The nanobody covers a largely helical surface of an ArsR/SmtB family metalloregulator, a transcription factor from Chloroflexota. Hydrophobic side chains lie among charged and polar ones on these helices and their adjoining loops.

Target sequence: MNPVQLDADRLAAMLRALSNPVRLEIIRTLAHVGEQQCIDLTRETDLAQSTVSEHLRVLKDAGLIQPCGPGPRSGYCIRADALLWLKQALIAL

Starting nanobody: QVQLQESGGGLVQAGGSLRLSCAASGSGSSVLRDGWYRQAPGKQRELLASISRNGRTYYADSVKDRFTISRDNAKNTVYLQINSLKPEDTAVYYCNSIRARNADGLDHYWGQGTQVTVSS

Nothing here is measured: the structures are computed, and every outcome is inferred from them. Residues are numbered sequentially along each chain, not by an antibody scheme. Each trial mutates the parent, the best design so far, and is compared with it.

## Trial 1: S52T and A100I

Together, S52T in CDR2 and A100I in CDR3 are predicted to be beneficial. The larger I100 rests against target V22, whereas alanine met target L47. Position 52 stays marginal, grazing target T29 and I39 instead of E44, and binder L32 leaves target T45. Both mutations are kept, though neither can be credited alone.

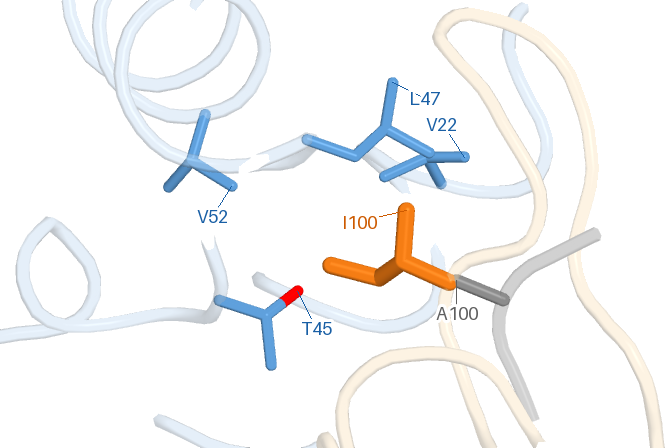
A100I beside target V22, T45, L47 and V52, with the old side chain gray, the new one orange and target residues blue. Here and below, any dashes link polar atoms that lie close in one sampled model; the text follows the consensus of the predictions, so the two can differ.

## Trial 2: Y58R

Y58R in CDR2 is predicted to be deleterious. The parent's tyrosine lies against target H32, but with arginine the complex cannot be modelled reliably. A long, charged side chain may be hard to accommodate here.

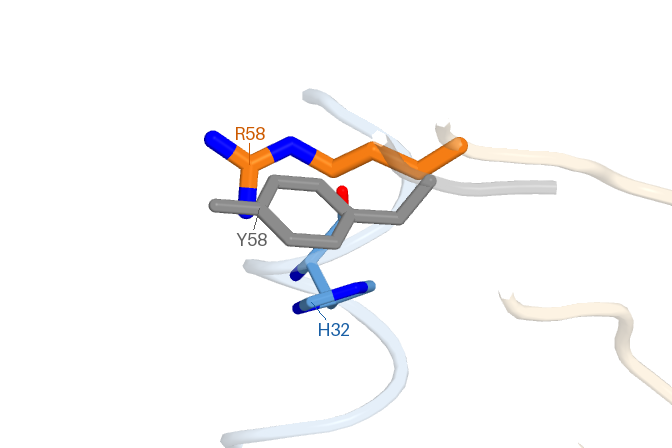
Y58R next to target H32.

## Trial 3: R53K and Y58N

The CDR2 pair R53K and Y58N is predicted to be deleterious. Lysine preserves the contact with target E44 and adds a salt bridge to D46, while asparagine stays against target H32 and hydrogen bonds to its backbone. These apparent gains do not explain the setback, and either mutation could be responsible.

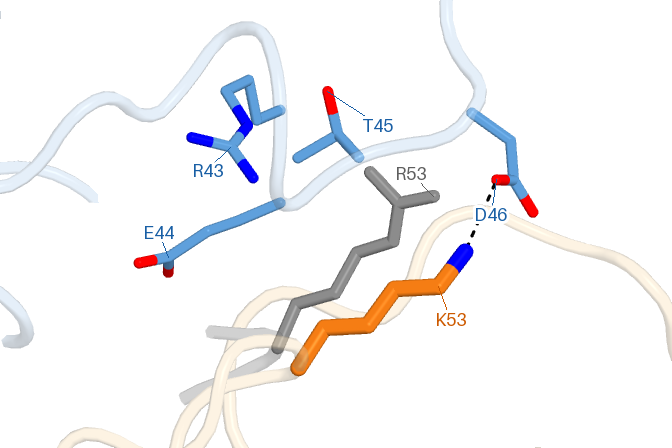
R53K with target R43, E44, T45 and D46.

## Trial 4: L32Y

In CDR1, L32Y is predicted to be deleterious. Tyrosine retains leucine's contact with target E25 and reaches T45. Other contacts shift: some form, but binder R53 trades target E44 for D46, and binder I100 loses target V22. Fitting the tyrosine may cost more than it contributes.

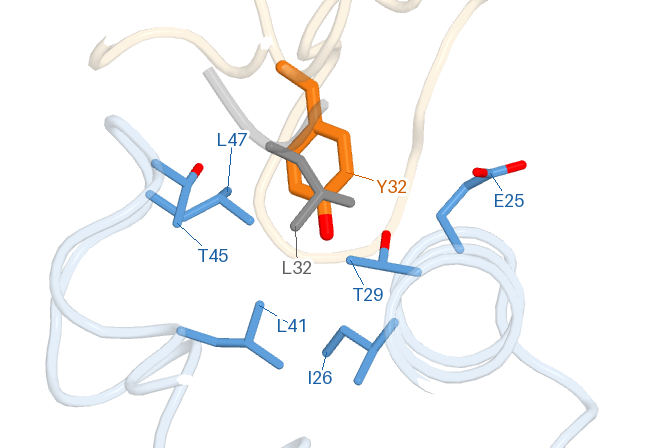
L32Y among target E25, I26, T29, L41, T45 and L47.

## Trial 5: L32N and R33K

Combining L32N and R33K in CDR1 is predicted to be strongly deleterious. In the parent, leucine leans on target E25, while arginine forms a salt bridge with E25 and a hydrogen bond with T29. The variant has no dependable placement. Lost hydrophobic surface, lysine's shorter reach, or both could be the cause.

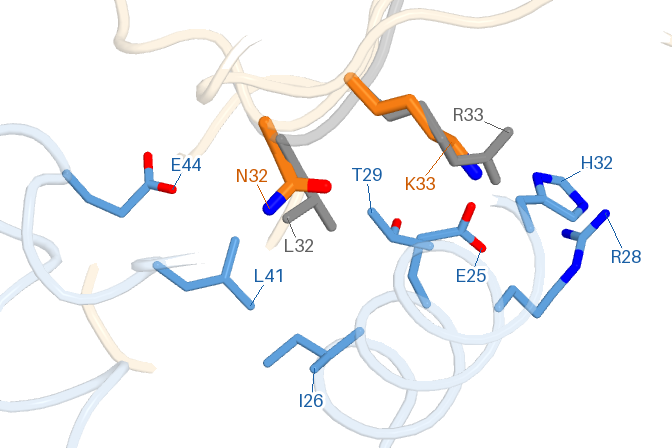
L32N and R33K laid onto the parent's pose, near target E25, T29 and their neighbours.

## Trial 6: Y58Q

Y58Q is predicted to be deleterious. Like tyrosine, glutamine sits against target H32, and it adds a hydrogen bond to that residue's backbone. The contacts alone do not account for the decline, a reminder that an extra hydrogen bond need not improve a design.

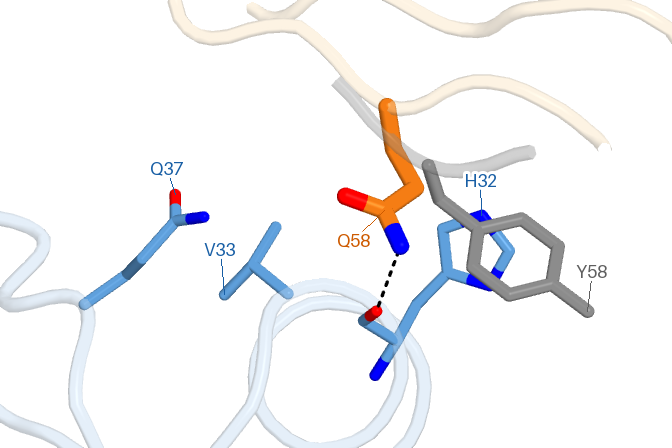
Y58Q beside target H32, V33 and Q37.

## Trial 7: A103Q

The CDR3 mutation A103Q is predicted to be neutral. The backbone hydrogen bond to target H55 persists, another forms to N20, and glutamine touches T51. Binder S30 also bonds to the backbone of target L47. These additions bring no clear advantage, so alanine stays.

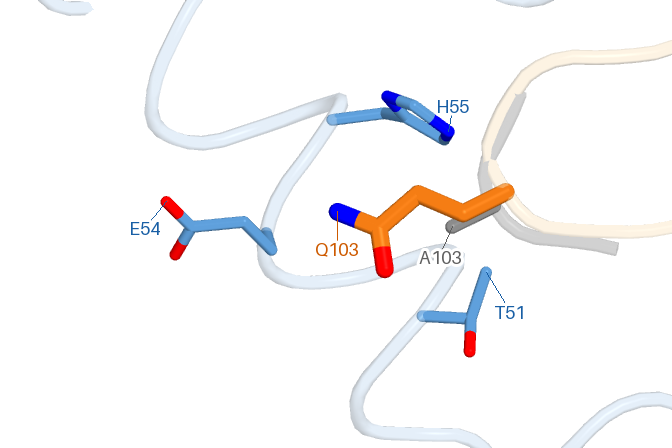
A103Q with target T51, E54 and H55.

## Trial 8: Y58G

Removing the side chain with Y58G is predicted to be beneficial. Glycine only skims target H32 and V33, but packing appears elsewhere: binder framework residue L47 meets target H32, binder T52 meets target V33, and binder L32 meets target I26. Losing the ring may let the nanobody settle closer. G58 joins the parent.

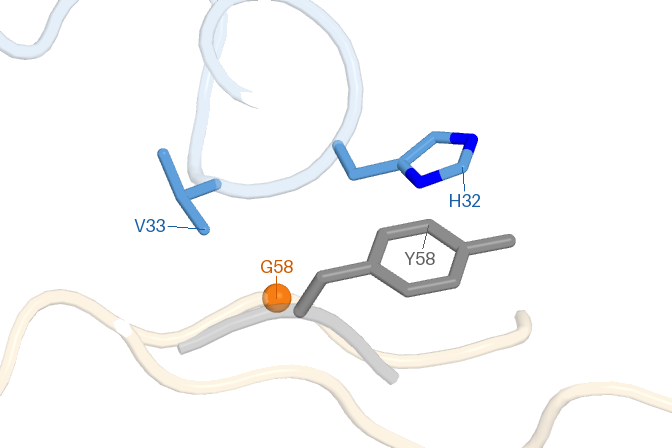
Y58G facing target H32 and V33.

## Trial 9: L106H

L106H in CDR3 is predicted to be strongly deleterious. Leucine covers target P21, V22 and E25, and histidine leaves the binding mode uncertain. Proline and valine offer a nonpolar surface, which probably suits a branched hydrocarbon much better than a polar ring.

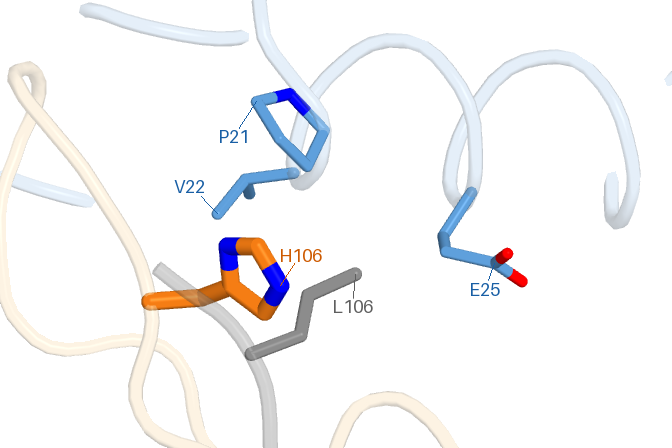
L106H near target P21, V22 and E25.

## Trial 10: A103R

Adding a charge with A103R is predicted to be neutral. Arginine contacts target T51 and forms a salt bridge with E54. The backbone still bonds to target H55 but no longer to N20, and binder R56 loses its packing against target I39. Gains and losses may cancel, and the parent is unchanged.

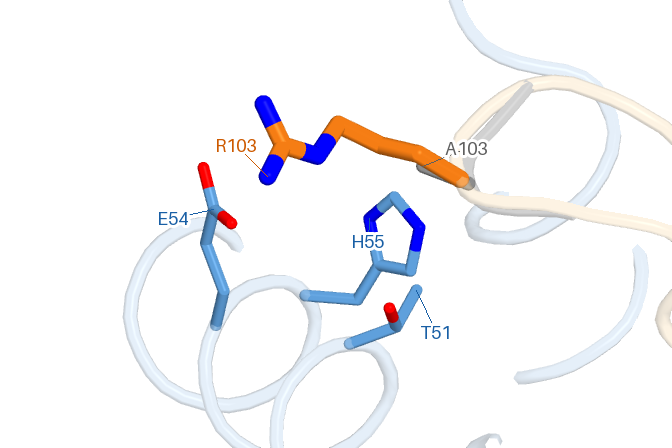
A103R beside target T51, E54 and H55.

## Trial 11: L32F

In CDR1, L32F is predicted to be beneficial and is carried forward. Leucine touched target E25 and I26, whereas phenylalanine spans E25, T29, L41 and E44. Binder S30 gains a hydrogen bond to target D46, while binder A103 loses its bond to target N20.

A nonpolar ring seems to fill this site well. Tyrosine's hydroxyl may have been awkward to bury, although that mutation was made in an earlier parent.

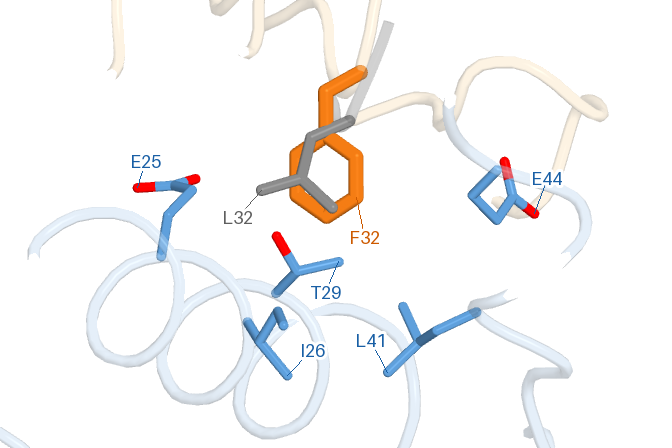
L32F among target E25, I26, T29, L41 and E44.

## Trial 12: R33W

At the neighbouring position, R33W is predicted to be strongly deleterious. Arginine pairs with target E25 and hydrogen bonds to T29, while the tryptophan variant yields no trustworthy arrangement. A bulky, uncharged ring cannot replace the salt bridge, which seems worth having despite the like charge of nearby target R28.

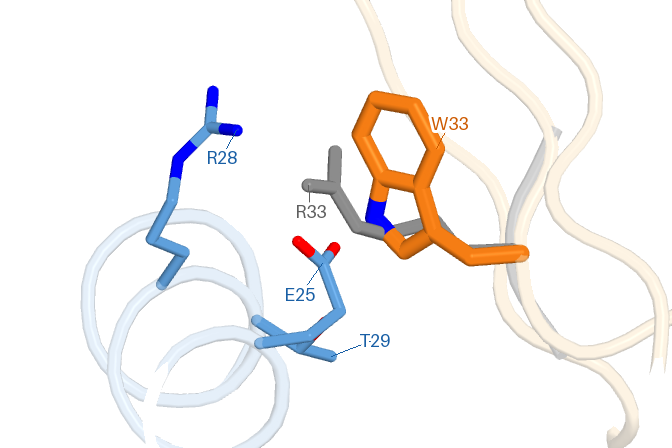
R33W laid onto the parent's pose, with target E25, R28 and T29.

## Trial 13: R53L

The CDR2 mutation R53L is predicted to be strongly deleterious. Leucine still lies against target E44 and T45, but the salt bridge to D46 and the backbone hydrogen bond to E44 disappear. Binder F32 also shifts from target E44 to I26. Packing alone appears insufficient on this acidic stretch.

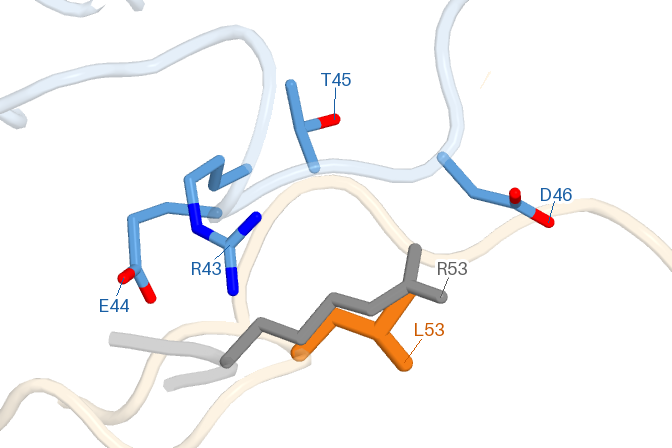
R53L alongside target R43, E44, T45 and D46.

## Trial 14: R56H

Also in CDR2, R56H is predicted to be beneficial. Histidine maintains the hydrogen bond to target Q37 and adds packing against I39, although binder T52 leaves target V33. The compact ring may serve a polar and a nonpolar neighbour at once. This variant becomes the parent.

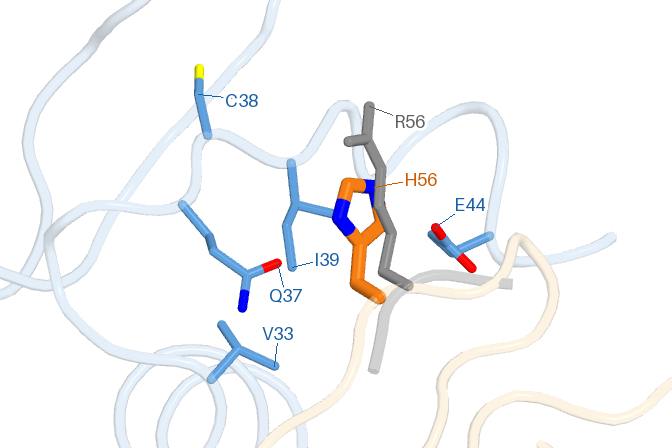
R56H with target V33, Q37, C38, I39 and E44.

## Trial 15: G58I

G58I is predicted to be deleterious. Isoleucine presses against target H32 and V33, which glycine hardly reached. Binder R33 gains a hydrogen bond to target H32, but binder S50 loses its own, and binder H56 and T57 lose theirs to target Q37. Bulk here seems to displace the rest of CDR2.

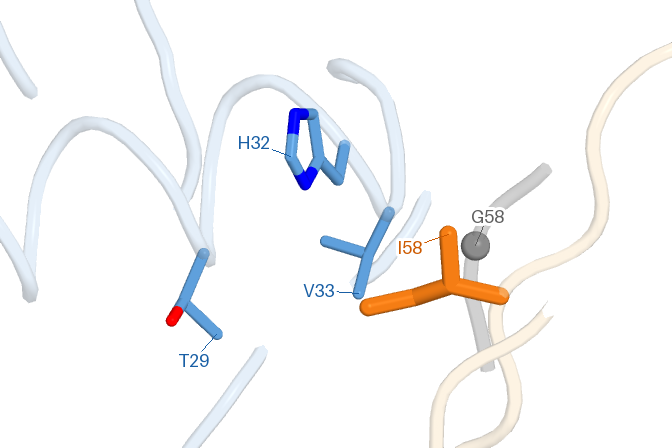
G58I near target T29, H32 and V33.

## Trial 16: A103S

In CDR3, A103S is predicted to be neutral. Serine keeps the backbone hydrogen bond to target H55 and adds one to N20. Reliance on the backbone may explain why the side chains tried here matter so little. Alanine is retained.

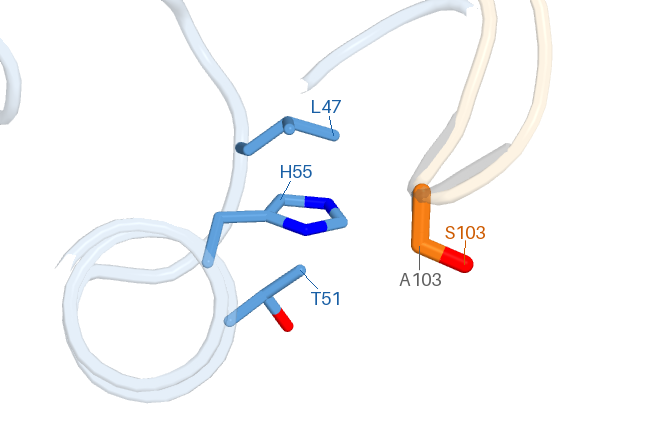
A103S beside target L47, T51 and H55.

## The final design and what the target favors

The best design comes from trial 14 and carries L32F, S52T, R56H, Y58G and A100I. It is predicted to be far better than the starting nanobody, and its interface is modelled with confidence.

Final nanobody: QVQLQESGGGLVQAGGSLRLSCAASGSGSSVFRDGWYRQAPGKQRELLASITRNGHTGYADSVKDRFTISRDNAKNTVYLQINSLKPEDTAVYYCNSIRIRNADGLDHYWGQGTQVTVSS

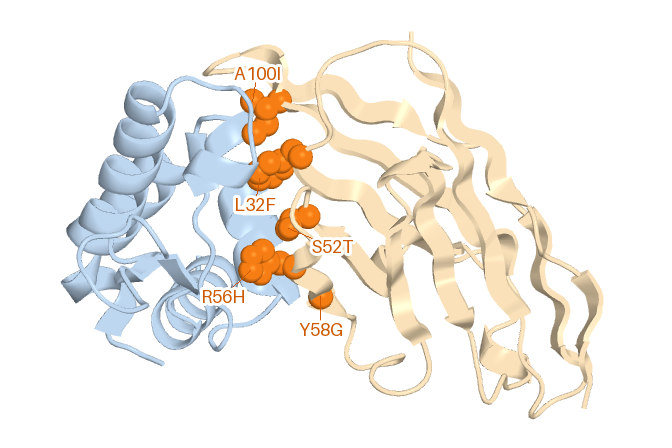
The final complex, with the target pale blue, the binder pale orange and side chains that differ from the start as orange spheres.

The predictions favor nonpolar side chains against the target's helices. Binder F32 spreads across target E25, I26, T29, L41 and E44, and binder L106 covers target P21, V22 and E25. Binder I100 adds packing against target V22 and L47, though its benefit is seen only together with T52.

They also favor arginines facing the acidic residues, with binder R33 paired to target E25 and binder R53 to target D46. Elsewhere in CDR2, histidine at 56 suits target Q37 and I39, and glycine at 58 appears to leave room for a close approach. Position 103 tolerates small, polar and positively charged side chains without clear gain.

The predictions argue against replacing either arginine with a hydrophobic residue, placing polar groups at binder position 32 or 106, and adding bulk at 58, even when that bulk makes new contacts.